# Changes to an antibody Fv against a PqqD family protein

The antibody covered a mixed surface on a PqqD family protein from Pseudonocardia: an acidic loop, adjoining strands and a largely nonpolar helical patch. All structures and binding outcomes here were inferred by computation, not observed.

Target: MLSVQPKIVEGLDLNELDDGMVVFSESTDTVHHLNHTAAVVLQFCDGTHDADAIAGFVAAAFGLADPPVGATKDCLEALNRQGLVS

Starting design: VH: QVHLVQSGSELKKPGASVKVSCKASGYSGTSYSTKWVRQAPGQGLEWMGWIDKRQLEPAYAQGFTGRFVFSLDTSVDTAFLEISSLKTEDTGIYYCATRLRRRRRRPRQSGDYEAVWGRGTLVTVSS VL: QSVLTQPPSASGTPGQSVNISCSGSSSWMVFIEIYWYQQLPGTAPKLLIYRNDKRASGVPDRFSGSKSDTSASLAISGLRSEDEADYYCATELIIEDGGLFGGGTKLTVL

The two are predicted to dock like this:
């Protein structure tokens, strides 16, 4: 289940690419391809930020006028469903 | 310089099955994923899903989770799409494309690794 | 469900510039990056633009892409007759469990 302060699941191999990120999980033997924005969200998941804070970081990173809180929460839920954050 | 060679066109009756192949040639071992894309006659492109040799199970887009099966034979660098219980609406061109995901330290040319597409396999389902 | 919307057709004369738009609904557009493909008649799609504004290898600089919070655009300057094709915007969703293509734009060069 998704924590109030999401954190990257341990044991993931993160590989940055020009068009996003490839995440490999040795425990489940699965590969996940994240778009660029999802990769940025994932990298803020260090267990010390809630979804609102992460949305603020996304707004700053992409030059957005308003934090995309709803979309950030949807992204975090998708990452959680795939076993990448908890 | 990966090239994707797809099997030839197929003519099938409703209810039959078809298996389309997509062989990677050139520098084998650099392709880690294969996407499948459908294009019905006169229609746009539809993303069907993808398979990667490092995964236990393929990923299917919504609408492609039943009669469509992706598989790999890594001994011959070939991906397969099998469609069972064919329907006339399955008629279309089926493309494979490889998604080259590179190692962290490898030197790269700008843009060269984004996608390589096969020429497509026409599947016609007609009674 | 998420949708990328393109005009069904566009036209121009040789030497002109055209823009082909690609728009999405809701705030999720800010969370995706747009790719542009060219499909010549009877051929497989060819990647032109990746990550909104980056040209793929071998693509002439008269093709350019741009993106805002709600839409993306493919610009083609110095139109040539060989540019007559179908053009698709596309994106990978947040996690690549699926992709999404726009409906396509048929470009006619008159």
């Amino acid at each position: 289940m998704l924590s109030v302060q999401p954190k990257i699941v341990e044991g993931l191999d993160l590989n940055e690419l020009d068009d996003g990120m490839v995440v490999f999980s040795e425990s489940t033997d699965t590969v996940h391809h994240l778009n660029h924005t999802a990769a940025v969200v994932l990298q803020f998941c260090d267990g010390t930020h809630d979804a609102d804070a992460i949305a603020g970081f996304v707004a700053a990173a992409f030059g957005l006028a308003d934090p995309p809180v709803g979309a950030t929460k949807d992204c975090l839920e998708a990452l959680n469903r795939q076993g990448l954050v908890s | 310089q990966v090239h994707l060679v797809q099997s030839g066109s197929e003519l099938k009756k409703p209810g039959a099955s078809v298996k389309v192949s997509c062989k990677a040639s050139g520098y084998s071992g650099t392709s880690y994923s294969t996407k499948w894309v459908r294009q019905a006659p006169g229609q746009g492109l539809e993303w069907m899903g993808w398979i990667d040799k490092r995964q236990l199970e393929p990923a299917y887009a919504q609408g492609f989770t039943g009669r469509f099966v992706f598989s790999l034979d890594t001994s011959v660098d070939t991906a397969f799409l099998e469609i069972s219980s064919l329907k006339t609406e399955d008629t279309g061109i089926y493309y494979c494309a490889t998604r080259l995901r590179r190692r962290r330290r490898r030197p790269r040319q700008s843009g060269d690794y984004e996608a390589v597409w096969g020429r497509g396999t026409l599947v016609t389902v007609s009674s | 469900q998420s949708v990328l919307t393109q005009p069904p057709s566009a036209s121009g004369t040789p030497g002109q510039s055209v823009n082909i738009s690609c728009s999405g609904s809701s705030s999720w557009m800010v969370f995706i990056e747009i790719y542009w493909y060219q499909q010549l008649p009877g051929t497989a799609p060819k990647l032109l633009i990746y990550r909104n504004d980056k040209r793929a290898s071998g693509v002439p600089d008269r093709f350019s892409g741009s993106k805002s919070d709600t839409s993306a655009s493919l610009a083609i300057s110095g139109l040539r007759s060989e540019d007559e094709a179908d053009y698709y915007c596309a994106t990978e969703l947040i996690i690549e469990d699926g992709g999404l293509f726009g409906g396509g734009t048929k470009l006619t060069v008159l």

Numbering is sequential along each chain. Binder residues are marked VH or VL, and unmarked residues belong to the target.

## Step 1: VH arginine 101 to valine; VL glutamate 92 to valine, isoleucine 94 to leucine, glutamate 96 to aspartate

VH Arg101 lay against Leu17, and VL Glu92 near the like-charged Asp19. VL Ile94 contacted Asn35 and Cys75, while VL Glu96 grazed His33.

The variant ranked better than the start and was carried forward. VL Asp96 hydrogen-bonded to His32 and the His33 backbone, VL Val92 gained a backbone bond to Asn35, and VL Leu94 kept its predecessor's contacts. The shorter acid may have fitted the strand edge better, although no change was tested alone.

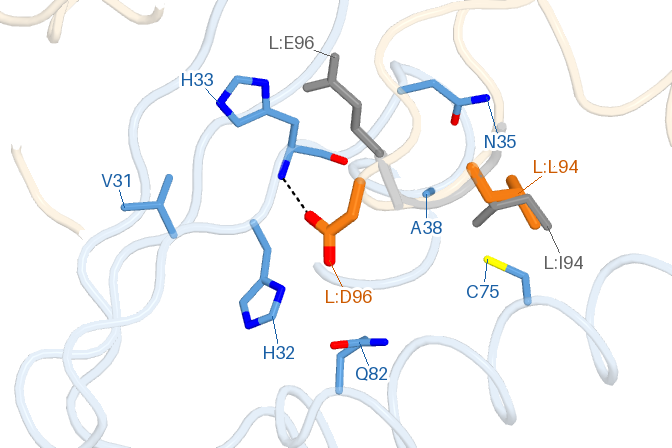
VL isoleucine 94 to leucine and glutamate 96 to aspartate near His32, His33 and Asn35, with old side chains gray, new ones orange and target residues blue. These views use one predicted model apiece and draw its polar contacts as dashes; a bond that most other predictions lack is treated as absent in the text.

## Step 2: VH leucine 56 to valine, arginine 102 to tryptophan, arginine 108 to isoleucine; VL isoleucine 95 to lysine

VL Ile95 nestled among Leu34, Ala78, Leu79 and Gln82, whereas the VH residues made little or no contact. This combination ranked far worse than the best design so far and could not be placed reliably. Burying a charge in that mostly nonpolar patch was a plausible cause.

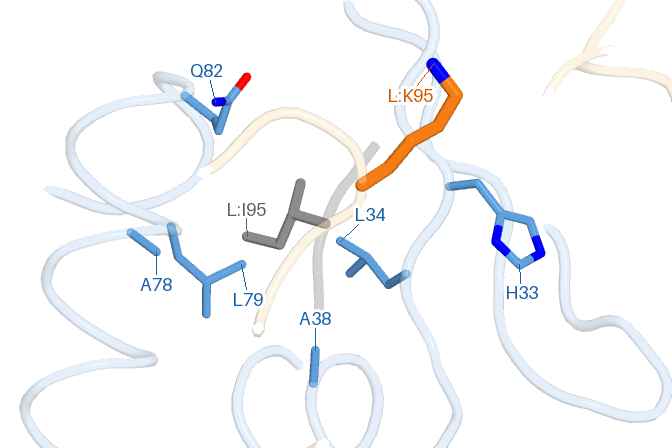
VL isoleucine 95 to lysine near Leu34, Ala78 and Leu79.

## Step 3: VH arginine 54 to lysine, arginine 105 to glycine; VL phenylalanine 31 to leucine, isoleucine 32 to phenylalanine

VL Phe31 filled a pocket including Thr37, Val41, Val58, Pro68 and Ala71, and VH Arg54 touched Phe24. The result ranked worse. The binder shifted, VL Leu31 reached less of the pocket, and VH Lys54 paired with Asp29. VL Asp96 lost its His32 hydrogen bond, which may have contributed.

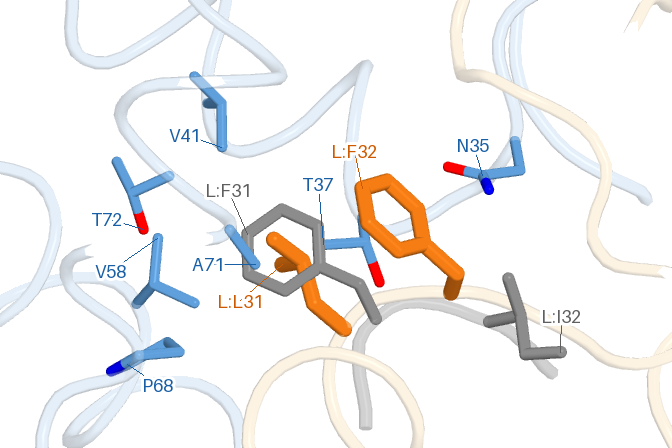
VL phenylalanine 31 to leucine and isoleucine 32 to phenylalanine near Thr37 and Ala71.

## Step 4: VH serine 33 to asparagine, arginine 99 to phenylalanine, arginine 105 to alanine; VL phenylalanine 31 to glutamine

VH Ser33 hydrogen-bonded to His33, VH Arg99 formed a salt bridge with Asp19, and VL Phe31 occupied the pocket. The design ranked far worse, with no dependable placement. A polar amide probably suited the pocket poorly, though the VH changes could also have mattered.

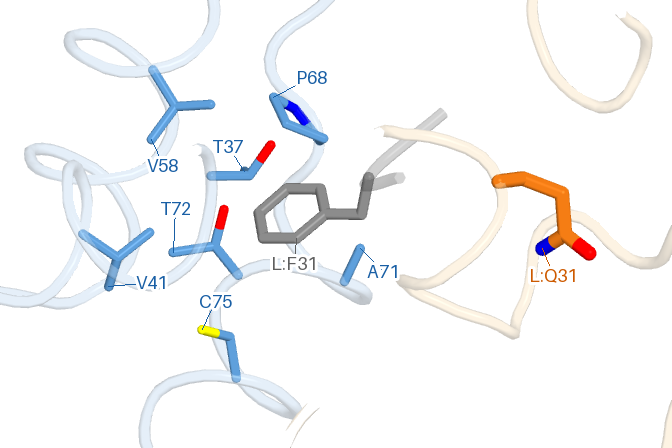
VL phenylalanine 31 to glutamine, overlaid on the earlier pose, near Val41, Val58 and Ala71.

## Step 5: VH leucine 56 to arginine; VL phenylalanine 31 to histidine, aspartate 96 to serine

VH Leu56 grazed Asp29, VL Phe31 sat in the pocket, and VL Asp96 held His32 and His33. Replacing them ranked far worse and left the pose uncertain. Histidine is more polar than phenylalanine and serine lacks a carboxylate, so both VL sites may have suffered.

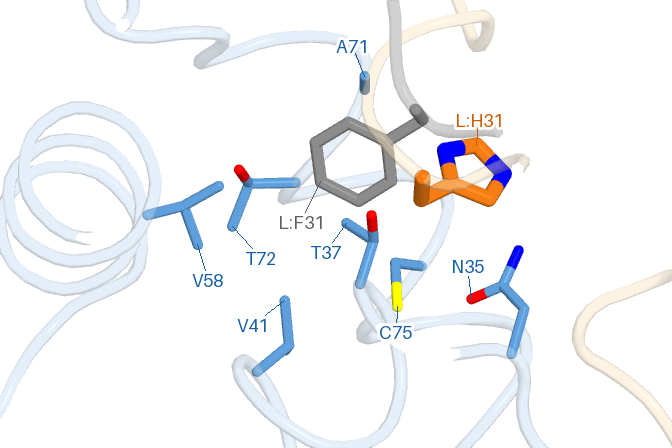
VL phenylalanine 31 to histidine near Thr37, Val41 and Val58.

## Step 6: VH arginine 54 to lysine, glutamine 55 to isoleucine, arginine 105 to glycine; VL phenylalanine 31 to leucine

VH Arg54 touched Phe24, VH Gln55 bonded to the Val31 backbone, and VL Phe31 filled the pocket. This variant ranked worse. In a shifted pose, VL Leu31 met Thr37 and Pro68, but VH 54 and 55 both disengaged, possibly loosening the hold on the strands.

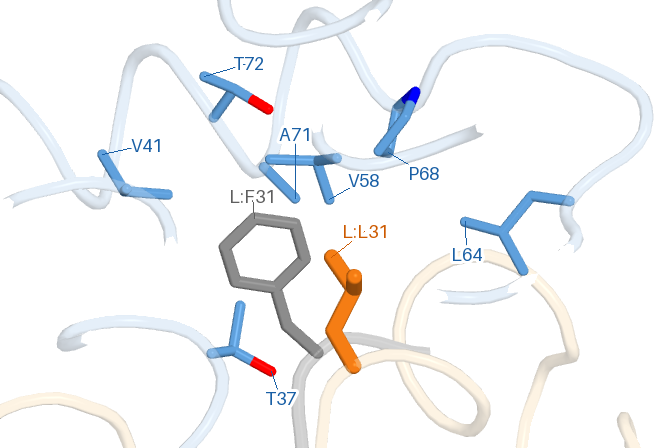
VL phenylalanine 31 to leucine near Thr37 and Pro68.

## Step 7: VH arginine 105 to threonine; VL phenylalanine 31 to lysine, isoleucine 32 to phenylalanine, aspartate 96 to glutamate

VL Ile32 brushed Asn35 beside the buried VL Phe31, while VL Asp96 engaged His32 and His33. The set ranked far worse, and no convincing complex emerged. Charge in the pocket and a longer acid at the strand edge were both likely liabilities.

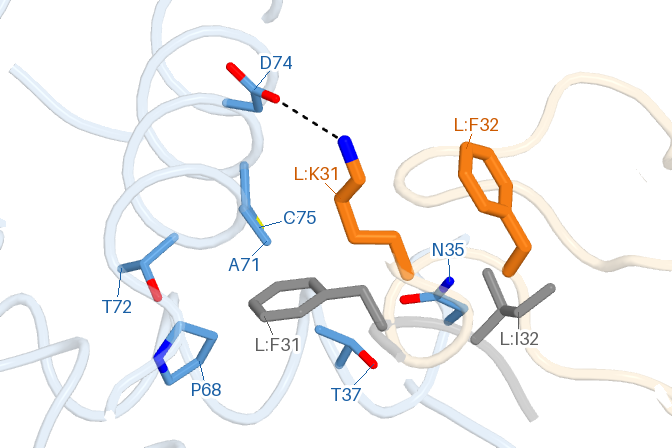
VL phenylalanine 31 to lysine and isoleucine 32 to phenylalanine near Thr37, Pro68 and Ala71.

## Step 8: VH glutamine 55 to threonine, arginine 102 to histidine; VL tyrosine 35 to arginine

VH Gln55 bonded to the Val31 backbone, and VL Tyr35 rested on Asp19. The design ranked worse. VL Arg35 formed a salt bridge with Asp19, but that apparently did not offset losing the ring and the Val31 bond.

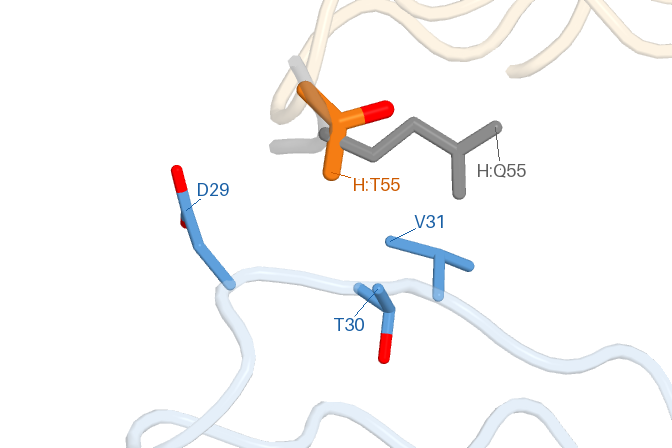
VH glutamine 55 to threonine near Asp29 and Val31.

## Step 9: VH arginine 99 to lysine, valine 101 to tyrosine; VL phenylalanine 31 to leucine, valine 92 to glutamate

VH Arg99 contacted Leu17 and Asp19, and VH Val101 scarcely reached Val22. VL Phe31 occupied the pocket, and VL Val92 met Asn35.

Together the changes ranked better, giving a new best design so far. VH Tyr101 spread over Asn15, Leu17 and Val22, VL Leu31 made backbone bonds to Asn35 and Thr37, and VH Arg54 gained a salt bridge with Asp13. These gains may have outweighed reduced pocket packing and less favorable charges around Asp19.

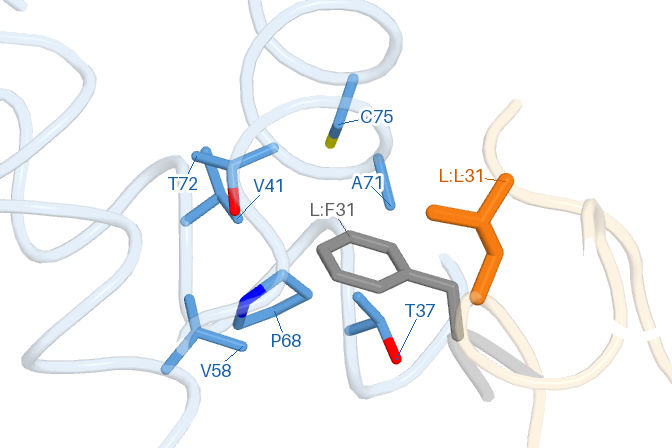
VL phenylalanine 31 to leucine near Thr37 and Ala71.

## Step 10: VH leucine 56 to valine, tyrosine 101 to arginine; VL tyrosine 35 to glycine, leucine 93 to glutamine

VH Leu56 shared a backbone bond with Asp29, VH Tyr101 covered Leu17 and Val22, and VL Tyr35 hydrogen-bonded to Asp19. The variant ranked far worse. VH Arg101 bonded to the Glu16 backbone instead, VH Val56 merely brushed Asp29, and VL Gly35 lost contact. Removing both rings probably cost useful packing.

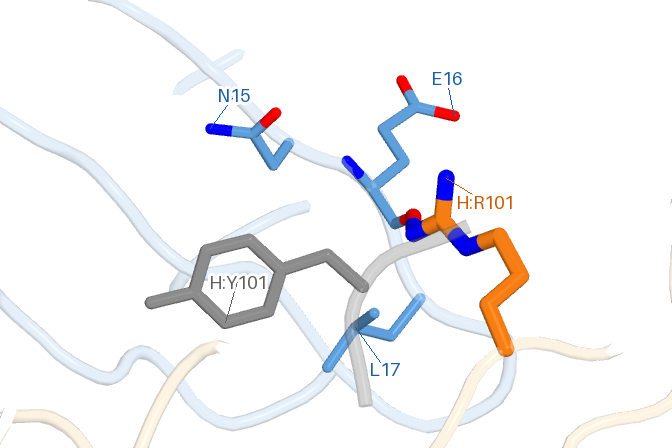
VH tyrosine 101 to arginine near Asn15, Glu16 and Leu17, with the old binder overlaid on the new pose.

## Step 11: VH lysine 99 to arginine, tyrosine 113 to glycine; VL leucine 93 to isoleucine, isoleucine 95 to methionine

VH Lys99 touched Leu17 and His33, VH Tyr113 engaged Asp19, and VL Ile95 sat by Leu79. This set ranked far worse, without a trustworthy pose. Losing the ring or the branched VL Ile95 side chain might have been responsible.

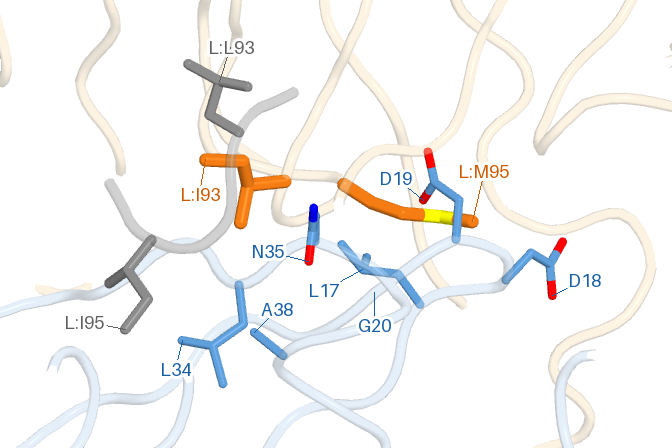
VL isoleucine 95 to methionine and leucine 93 to isoleucine, overlaid on the earlier pose, near Leu34 and Asn35.

## Step 12: VH tyrosine 101 to arginine, tyrosine 113 to leucine; VL glutamate 92 to glycine, aspartate 96 to asparagine

The VH tyrosines covered the region around Leu17 and Asp19, while the VL acids bonded to Asn35, His32 and His33. Their replacements ranked far worse. VL Asn96 preserved the histidine bonds, so likelier causes were reduced ring packing and the lost bonds to Asp19, Asn35 and Asp13.

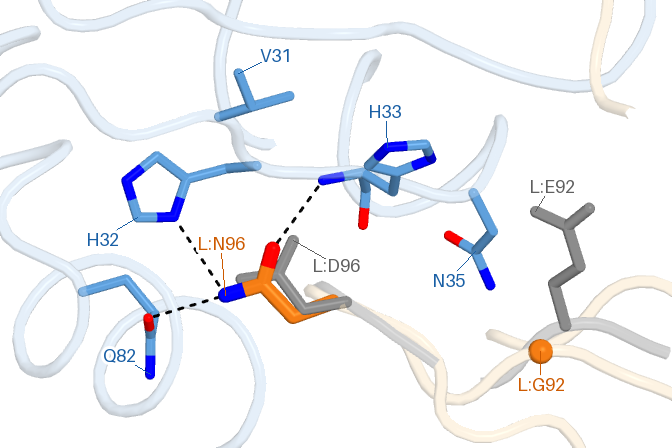
VL aspartate 96 to asparagine and glutamate 92 to glycine near His32, His33 and Asn35.

## Step 13: VH glutamine 55 to threonine, tyrosine 113 to phenylalanine; VL leucine 93 to glycine

VH Gln55 touched Val31, VH Tyr113 hydrogen-bonded to Asp19, and VL Leu93 grazed Asn35. The design ranked better and was kept. VH Thr55 met Phe24 and Val31, VH Phe113 stayed against Asp19, and VL Gly93 made a backbone bond to Asn35. The pose shifted, sacrificing some hydrogen bonds but bringing VH Tyr32 onto Leu17 and Val22. Glycine's flexibility may have eased this rearrangement.

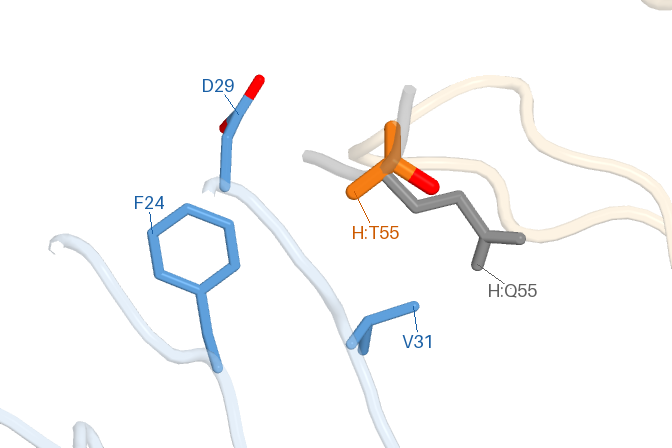
VH glutamine 55 to threonine near Phe24 and Val31.

## Step 14: VH aspartate 52 to tyrosine, arginine 108 to glutamine; VL tryptophan 28 to asparagine, glutamate 33 to glutamine

VH Asp52 contacted Val31 and His33, and VL Glu33 bonded to His36 and Thr37. The others had no lasting contact. This combination ranked better and became the best design so far. VH Tyr52 lay across Val31 and His33, bonding to the latter's backbone, while VL Gln33 kept only His36 packing. VL Leu31 now reached Val58 and Phe62, suggesting that broader nonpolar contact compensated for lost polar bonds.

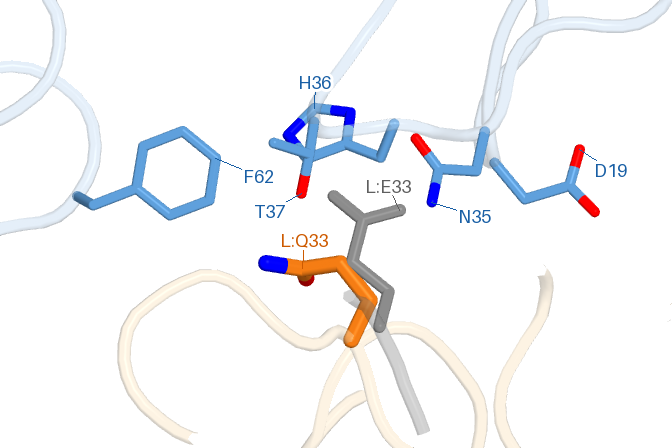
VL glutamate 33 to glutamine near His36 and Thr37.

## Step 15: VH arginine 105 to tyrosine; VL valine 30 to tyrosine, arginine 51 to threonine, aspartate 96 to histidine

VL Val30 touched Leu64, VL Arg51 paired with Asp18, and VL Asp96 held His32 and His33. The result ranked far worse. VL Tyr30 still met Leu64, but VL Thr51 lost Asp18 and VL His96 only skimmed His33. Losing both polar anchors probably explained the decline.

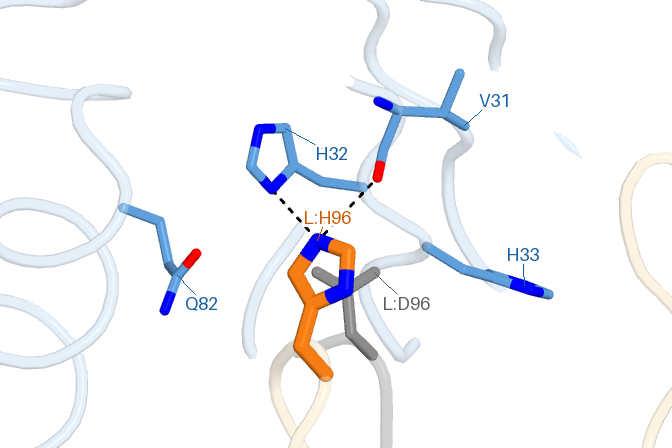
VL aspartate 96 to histidine near His32 and His33.

## Step 16: VH tyrosine 32 to histidine; VL leucine 31 to valine, tyrosine 35 to asparagine

VH Tyr32 covered Leu17 and Val22, VL Leu31 lined the pocket, and VL Tyr35 bonded to Asp19. The variant ranked far worse, and its placement was unresolved. Each replacement was smaller and may have fallen short of its partners.

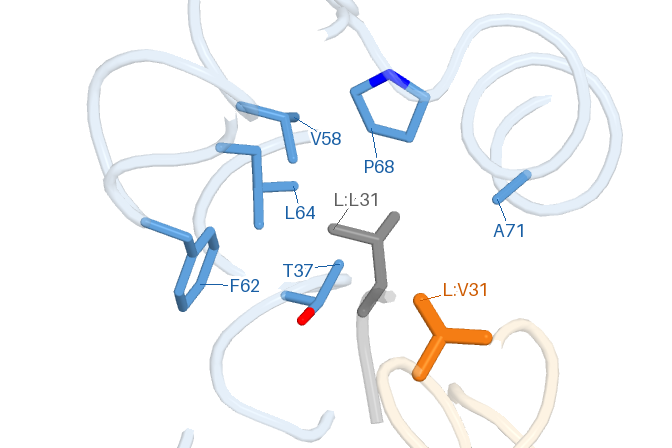
VL leucine 31 to valine near Val58, Phe62 and Pro68.

## Step 17: VH tyrosine 52 to asparagine, threonine 55 to glycine, tyrosine 101 to aspartate; VL glycine 93 to lysine

VH Tyr52 and VH Thr55 shared Val31, VH Tyr101 engaged Leu17 and Asp19, and VL Gly93 bonded to Asn35. These changes ranked worse. VL Lys93 kept the backbone bond, but VH Asn52 lost His33, VH Asp101 lost Asp19, and the VL Arg51 salt bridge broke. Smaller side chains and added negative charge near the acidic loop were plausible causes.

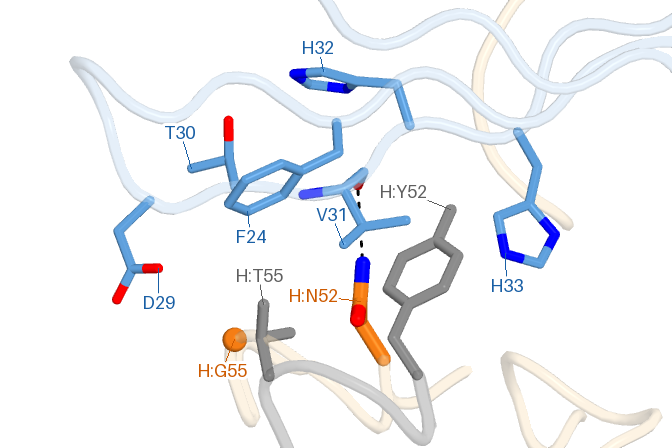
VH tyrosine 52 to asparagine and threonine 55 to glycine near Val31 and His33.

## What the predictions favor

The best design overall came from step 14 and accumulated the changes of steps 1, 9, 13 and 14, with VL 92 back at glutamate. It ranked far better than the start and had a confidently predicted interface.

Final design: VH: QVHLVQSGSELKKPGASVKVSCKASGYSGTSYSTKWVRQAPGQGLEWMGWIYKRTLEPAYAQGFTGRFVFSLDTSVDTAFLEISSLKTEDTGIYYCATKLYRRRRRPQQSGDFEAVWGRGTLVTVSS VL: QSVLTQPPSASGTPGQSVNISCSGSSSNMVLIQIYWYQQLPGTAPKLLIYRNDKRASGVPDRFSGSKSDTSASLAISGLRSEDEADYYCATEGLIDDGGLFGGGTKLTVL

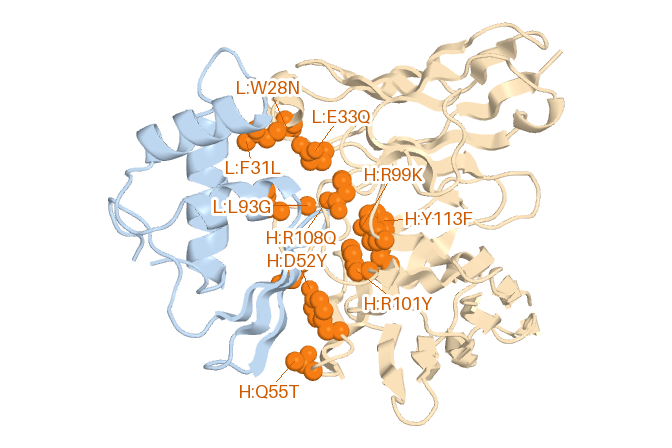
The final complex, with the target pale blue, the binder pale orange and side chains differing from the start as orange spheres.

Because changes always came in groups, preferences at single positions remain inferences. On the helical patch, the predictions favor nonpolar side chains: leucine or phenylalanine at VL 31 and isoleucine at VL 95. Along His32 to Asn35, they favor backbone bonds from VL 92 to 94 and aspartate at VL 96. Tyrosines at VH 32, 52 and 101 suit the surface formed by Leu17, Val22, Val31 and His33.

The target's acids are best met by positive charges, hydrogen-bond donors and rings: VH Arg54 at Asp13, VL Arg51 at Asp18, and VH Lys99, VH Phe113 and VL Tyr35 at Asp19. The predictions disfavor polar or charged residues at VL 31, charge at VL 95, histidine at VL 96, and replacing contacting rings with small side chains.